A helical minibinder against a Pseudoteredinibacter peptidylprolyl isomerase

How does a helix grip a surface where carboxylates lie among aromatic and aliphatic side chains? Acidic groups are costly to strip of water without a partner, while nonpolar groups favor being covered. This mostly loop-built site on a peptidylprolyl isomerase from Pseudoteredinibacter presents both.

Target: MNLGRSLVKQVSMQTGLGELIFELYPNKAPKTVANFLRYVESKRFNGSDFFRIVTEAHPQTEDPVKIETIQGGLNIDHPNLLESIGHEPTTETGLHHRRGSLSMARYQVGSANGSFFICFRDEPALDFAGARQPDGQGFAVFGQLVDGYPVLDALYARAERDEYLTTPIAIEQVSVLHAP

Starting binder: GRTLEEKLADLRRLKRKIKDWIMMKVPLDRLERVFDEFIELQEEIGVDEEIIEAYREGFEKVRRERLEEAARQ

The two are predicted to dock like this:
């Protein structure tokens, strides 16, 4: 009996385009999941948005590898940001960037806090030793989309000429789902 | 013709982009082009010149810091 331990948690993200349901892995990425749940339980994501969509069509000249991701949450300097967290690379967690993976945006290692992204497709370049981030440490996967793939497709379809959206898509509410 | 509301939305987009690009160390020539677009849009909207100048001064600090880092190389 695993009293007091959970292998997974689920969250519902209600967006302007519909609901996304993610599975989170606290036993694999404990720091990252705990950080994300801090934002969820304190309602800090409520009223945030998806503000950046990267596609193959966008110039990504600062990086040699193209990716397709949908980024949201709280942008830099947002007053509701909490302290940053230590980095949990994919080699440590055993989680990898696949279509629907939920992962932390960051600048340097240790800067992740309130911004996350969803992979539109498999993105091995975002894993540890992947070429997307020059420091070689990749990005911290901590969850997976398990329902709402039509909503993910609708988010992707809202891509604009620039990666940064003039019409961000609302994140109306994020809440923990309690298993029956 | 863009409406004022559309221009303000675009201004917010550019501000987010510039902040991220500074942190990402995007090459200065690309960053300057986006910054110029931001300033031109502010002028088009009619933003107070003192506010525009404050943004210019902040960007000059970024440019200066990058040149100083390169000189220490």
């Amino acid at each position: 009996m695993n009293l007091g331990r959970s292998l997974v948690k689920q969250v519902s993200m209600q967006t302007g385009l519909g609901e996304l349901i993610f599975e989170l892995y606290p036993n694999k990425a404990p720091k990252t999941v705990a950080n994300f749940l801090r934002y969820v339980e304190s309602k800090r994501f409520n009223g945030s948005d998806f503000f950046r969509i990267v596609t193959e069509a966008h110039p990504q000249t600062e990086d040699p590898v193209k990716i397709e991701t949908i980024q949201g949450g709280l942008n830099i300097d947002h007053p509701n940001l909490l302290e940053s967290i230590g980095h949990e690379p994919t080699t440590e967690t055993g989680l990898h960037h696949r279509r629907g993976s939920l992962s932390m945006a960051r600048y340097q290692v240790g800067s992740a806090n309130g911004s996350f992204f969803i992979c539109f497709r498999d993105e091995p370049a975002l894993d540890f030793a992947g070429a997307r981030q020059p420091d070689g440490q990749g990005f911290a996967v901590f969850g997976q989309l398990v329902d709402g793939y039509p909503v993910l497709d609708a988010l992707y379809a809202r891509a604009e000429r620039d990666e940064y959206l003039t019409t961000p898509i609302a994140i109306e509410q994020v809440s923990v789902l309690h298993a029956p | 013709g863009r409406t004022l509301e559309e221009k303000l939305a675009d201004l917010r987009r550019l501000k987010r982009k510039i902040k991220d690009w500074i942190m990402m160390k995007v090459p200065l020539d690309r960053l300057e082009r986006v910054f110029d677009e931001f300033i031109e849009l502010q002028e088009e909207i009619g933003v107070d010149e003192e506010i525009i100048e404050a943004y210019r001064e902040g960007f000059e600090k970024v440019r200066r810091e990058r040149l100083e880092e390169a000189a220490r190389q």

All structures and outcomes here come from computation, not experiment. Mutations are always in the binder, and each variant is built on and compared with the incumbent, the best design so far.

1. Q: Suppose Arg13→Leu were introduced. What would happen to binding? A: It would likely weaken sharply, and no reliable complex emerges. Arg13, on the first helix, forms a salt bridge with target Asp162 and lies against Tyr164, Leu165 and Thr166. Leucine offers hydrocarbon but probably lacks the necessary reach and charge.

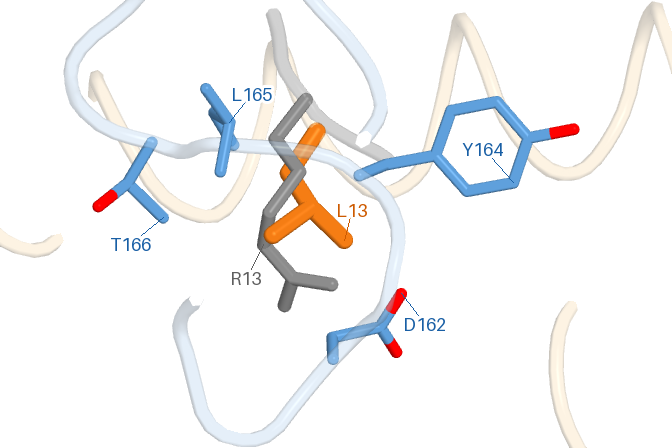
Arg13→Leu near target Asp162, Tyr164, Leu165 and Thr166, with the old side chain gray, the new one orange and target residues blue. Here and below, any dashes link polar atoms that lie close in one sampled model; a bond that most other predictions lack is treated as absent in the text.

2. Q: Before I order Arg12→Lys, does it hurt binding? A: No, it is predicted to help. Neither side chain at this first-helix position holds a steady contact with the target, so contacts do not explain the gain. This variant becomes the incumbent.

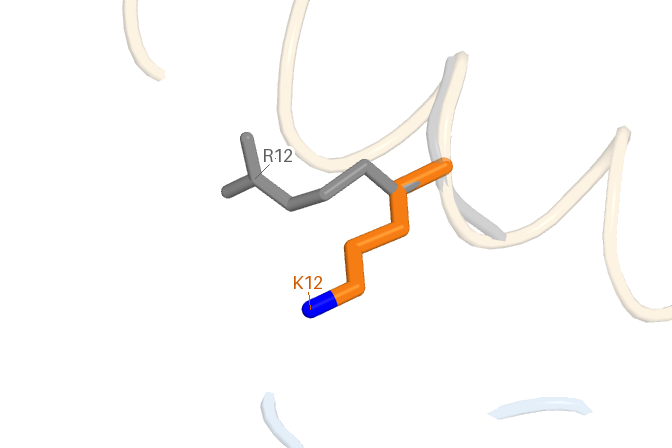
Arg12→Lys, with no target residue close enough to draw.

3. Q: What is the impact of Arg16→Lys? A: Predicted binding strength falls steeply, leaving no dependable pose. Arg16, on the first helix, pairs with target Asp49 and rests against Phe51. Lysine keeps the charge, which suggests that arginine's length or flat guanidinium group also matters.

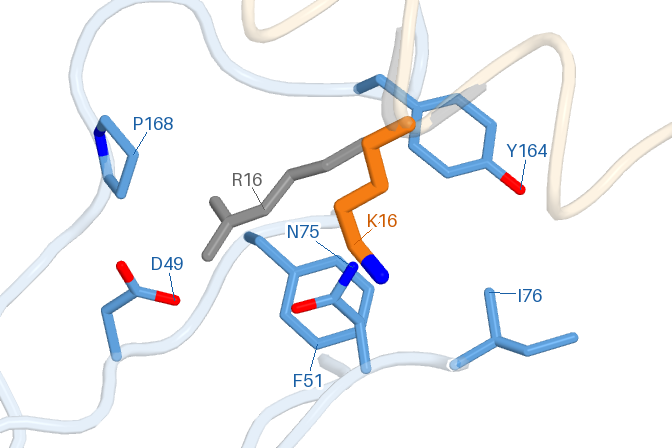
Arg16→Lys near target Asp49 and Phe51.

4. Q: Suppose we introduce Arg13→Ile + Lys19→Ile. What happens? A: Binding would probably weaken greatly, and the binder cannot be placed with confidence. Isoleucine can replace neither Arg13's salt bridge to target Asp162 nor that of Lys19, further along the helix, to Asp77. Losing Arg13 was already damaging, so this says little about position 19.

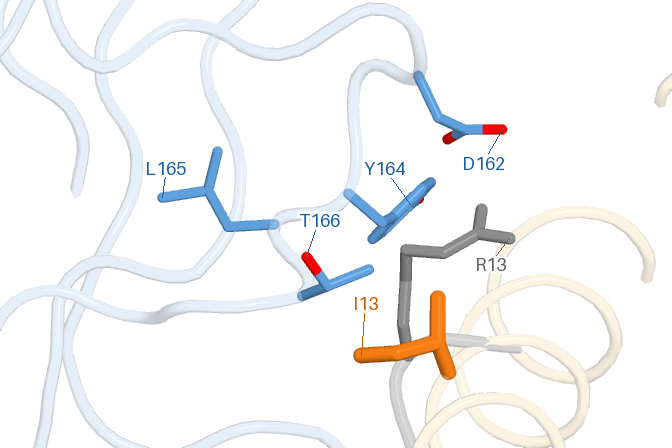
Arg13→Ile near target Asp162, Tyr164, Leu165 and Thr166.

5. Q: Would Ala9→Glu + Met24→Phe hurt binding? A: Yes, predicted binding suffers badly, with no trustworthy pose. On the first helix, Ala9 only grazes target Thr166, while Met24 leans on Tyr107. Glutamate brings negative charge toward an acidic site, and phenylalanine may fit less readily than flexible methionine. Either could be responsible.

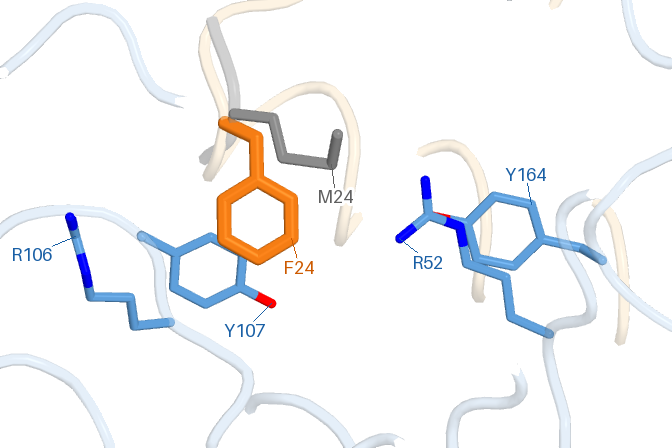
Met24→Phe near target Arg52, Arg106, Tyr107 and Tyr164.

6. Q: How does Arg13→Met + Lys19→Arg affect binding strength? A: It decreases in the prediction, and the binder docks differently. Position 13 leaves the target's Asp162 patch for Tyr107, Gln133 and Pro134. Position 19 leaves Ile76 and Asp77 to hydrogen-bond with the Thr61 backbone and pair with Asp63, but comes near the like-charged Arg52. Losing the Arg13 anchor plausibly permits the shift, though the mutations are not separated.

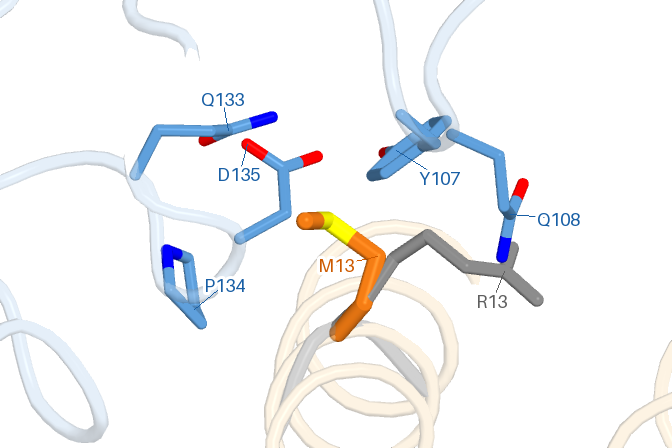
Arg13→Met with target Tyr107, Gln133 and Pro134.

7. Q: Suppose we make Pro27→Tyr. What would binding do? A: It would likely drop a long way, as no convincing complex forms. Pro27 sits in the loop after the first helix, touching target Glu62. Proline's ring restricts the backbone, so tyrosine may loosen the turn or simply be too bulky.

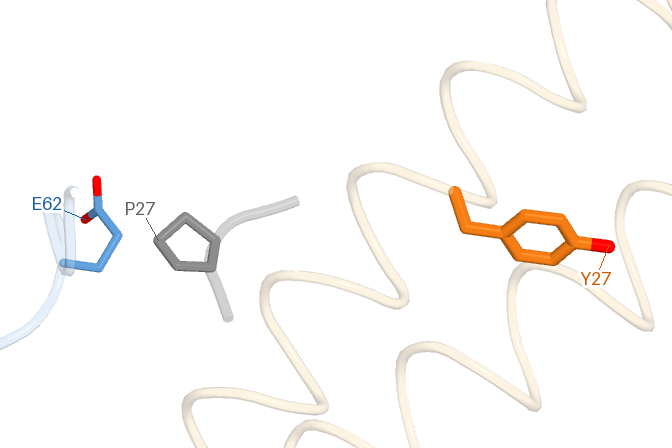
Pro27→Tyr near target Glu62.

8. Q: Before Arg16→Ala + Arg30→Tyr goes on the order sheet, does it hurt? A: Yes, severely in the prediction, which finds no reliable pose. Alanine cannot reproduce Arg16's contacts with target Asp49 and Phe51. Arg30, on the second helix, rests against Glu62 in the incumbent, and tyrosine removes its complementary charge. Variant 3 suggests that losing Arg16 could be enough.

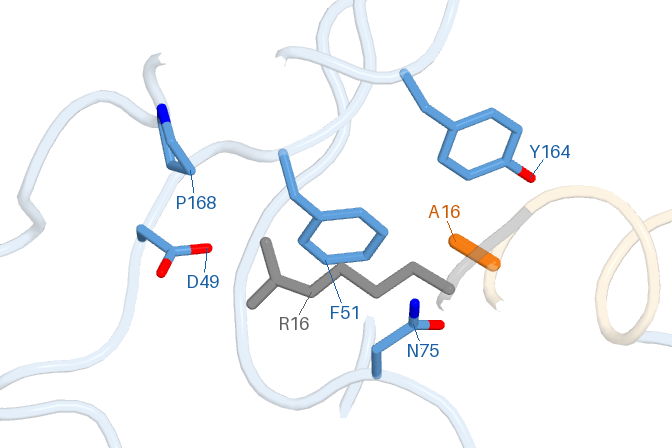
Arg16→Ala near target Asp49 and Phe51.

9. Q: What does Met23→Asp + Arg30→Ile do to binding strength? A: It is predicted to plunge, and the docking becomes uncertain. Met23, late in the first helix, nestles against target Ile76 and Tyr107, an unwelcoming place for a short carboxylate. Isoleucine also removes the positive charge beside Glu62. Their shares of the loss are unknown.

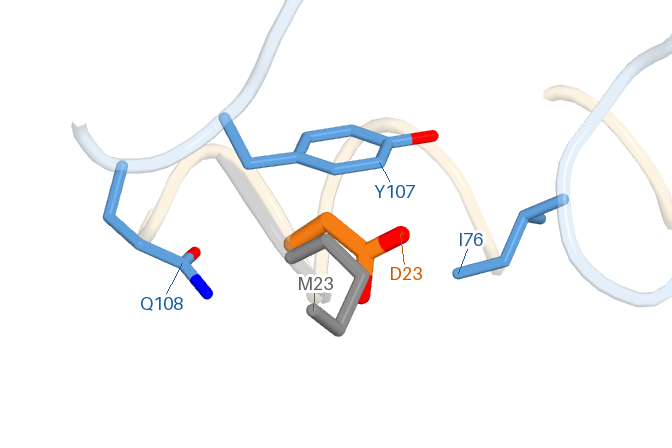
Met23→Asp near target Ile76, Tyr107 and Gln108.

10. Q: Suppose Ile18→Thr + Arg30→Lys were introduced. What follows? A: Binding would likely improve. Where the incumbent's Arg30 merely touches target Glu62, lysine adds a salt bridge to it and a hydrogen bond to Thr61, interactions that arginine made in the starting design. Position 18, on the first helix, has no steady target contact before or after. Lysine is the likelier contributor, though untested alone. Both mutations join the incumbent.

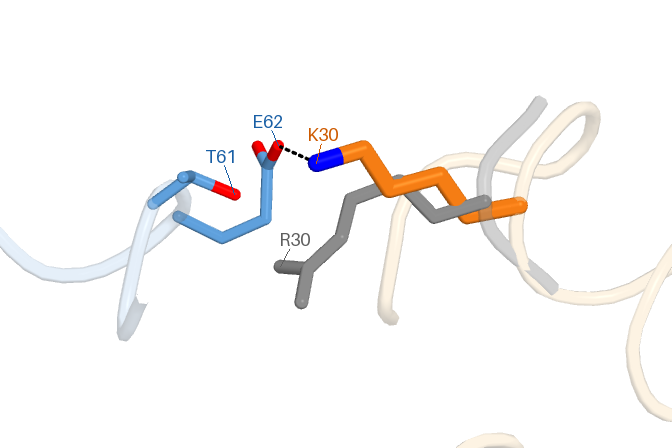
Arg30→Lys near target Thr61 and Glu62.

11. Q: Does Lys17→Gln cost us binding? A: Yes, the predicted loss is large, and the pose changes. Lys17, a helical turn from Arg13, forms a salt bridge with target Asp162 and lies against Tyr164. Neutral glutamine ends up against Tyr107 instead, suggesting that the charge helps hold the helix in register.

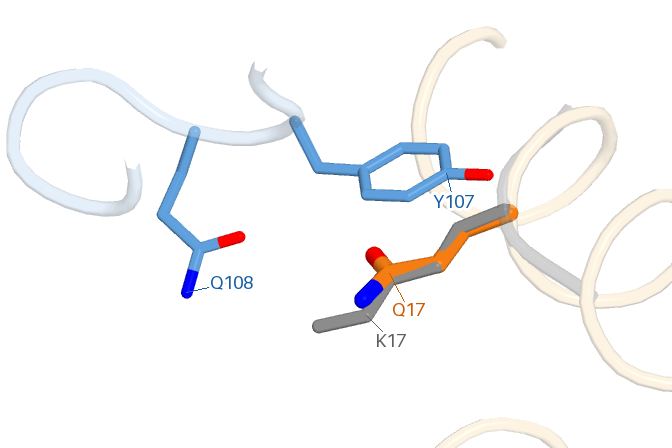
Lys17→Gln with target Tyr107 and Gln108.

12. Q: What is the effect of Arg13→Leu + Met23→Ile? A: Computed binding strength decreases sharply, without a credible pose. The Arg13 bridge to target Asp162 is again removed, and a branched side chain replaces the methionine that meets Ile76 and Tyr107. Arg13→Leu did similar harm alone, so Ile23 cannot be judged.

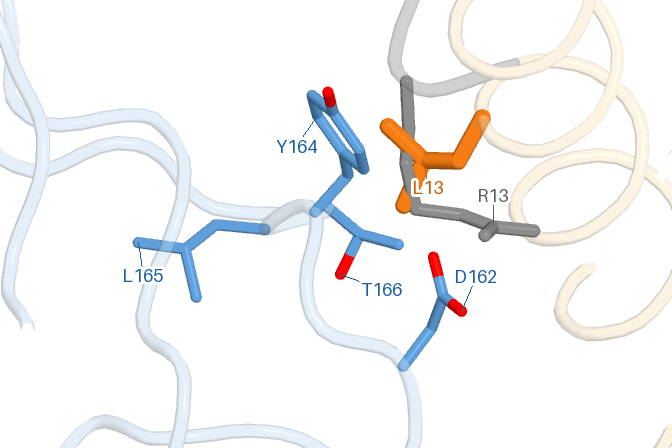
Arg13→Leu beside target Asp162, Tyr164, Leu165 and Thr166.

13. Q: Suppose we try Lys19→Leu + Arg64→Glu. How would binding respond? A: It would probably strengthen. Leucine gives up the salt bridge to target Asp77 but lies against both that residue and Ile76, while binder Lys15 takes over the pairing. Position 64, on the third helix, has no steady target contact either way. Nonpolar cover with the charge still satisfied may explain the gain, although neither mutation is isolated. Both are carried forward.

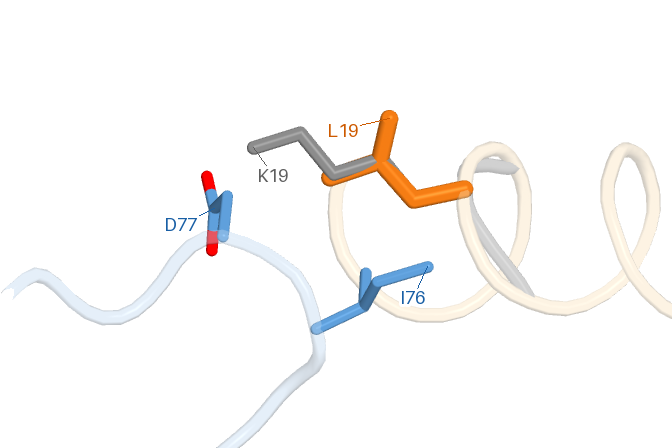
Lys19→Leu near target Ile76 and Asp77.

14. Q: Before I order Lys15→Leu + Arg16→Leu, will binding suffer? A: Yes, it is expected to suffer greatly. The salt bridges to target Asp77 and Asp49 disappear, Leu15 has no steady contact, and binder Leu19 loses touch with Asp77. Leu16 meets target Phe51, Asn75 and Tyr164, and binder Trp21 reaches Tyr164, but this packing apparently cannot repay the lost charge pairs.

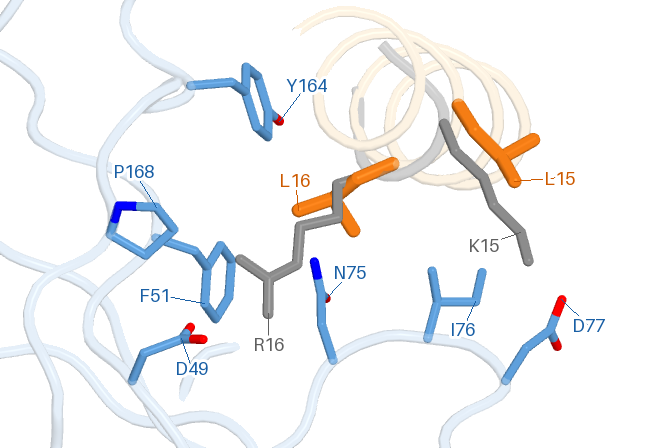
Lys15→Leu + Arg16→Leu near target Asp49, Phe51, Asn75, Asp77 and Tyr164.

15. Q: How does Ala9→Ile change binding strength? A: It is predicted to decrease. Isoleucine, like alanine, only brushes target Thr166, so contacts do not explain the loss. Its lower helix propensity is one possibility.

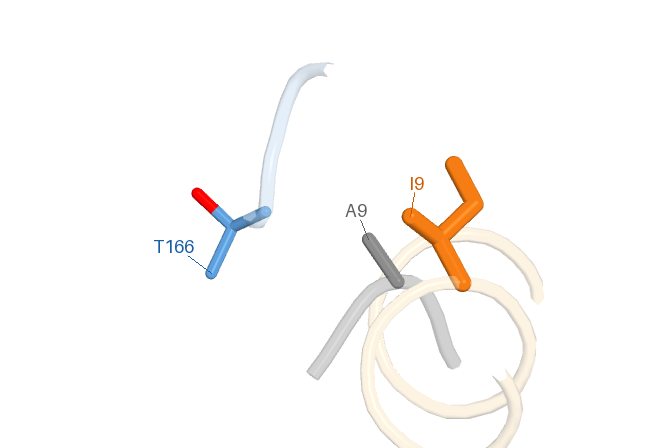
Ala9→Ile near target Thr166.

The best design is variant 13, carrying Arg12→Lys + Ile18→Thr + Lys19→Leu + Arg30→Lys + Arg64→Glu. Its interface is confidently modelled, and its predicted binding is far better than the starting binder's.

Final binder: GRTLEEKLADLKRLKRKTLDWIMMKVPLDKLERVFDEFIELQEEIGVDEEIIEAYREGFEKVREERLEEAARQ

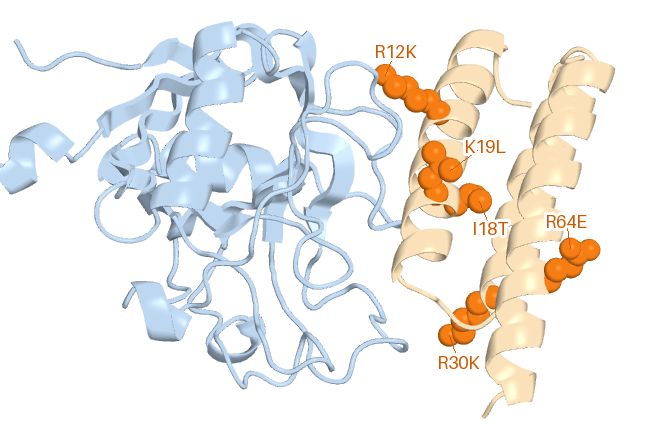
The final complex, with the target pale blue, the binder pale orange and side chains that differ from the start as orange spheres.

What does this target want? The predictions favor positive side chains facing its carboxylates: binder Arg13 and Lys17 at Asp162, Arg16 at Asp49 and Phe51, Lys15 at Asp77, and Lys30 at Glu62 and Thr61. Single mutations give the clearest evidence for positions 13, 16 and 17.

The favored design also covers target Ile76 and Tyr107 with nonpolar Leu19, Met23 and Met24, though these positions are only varied in combination. Binder Asp20 hydrogen-bonds to target Tyr107 and Tyr164 but is never mutated.

The predictions favor keeping Pro27 in the loop and alanine at position 9. They argue against swapping Arg16 even for lysine, and against trading a salt bridge for hydrocarbon unless a neighbor can take over the pairing.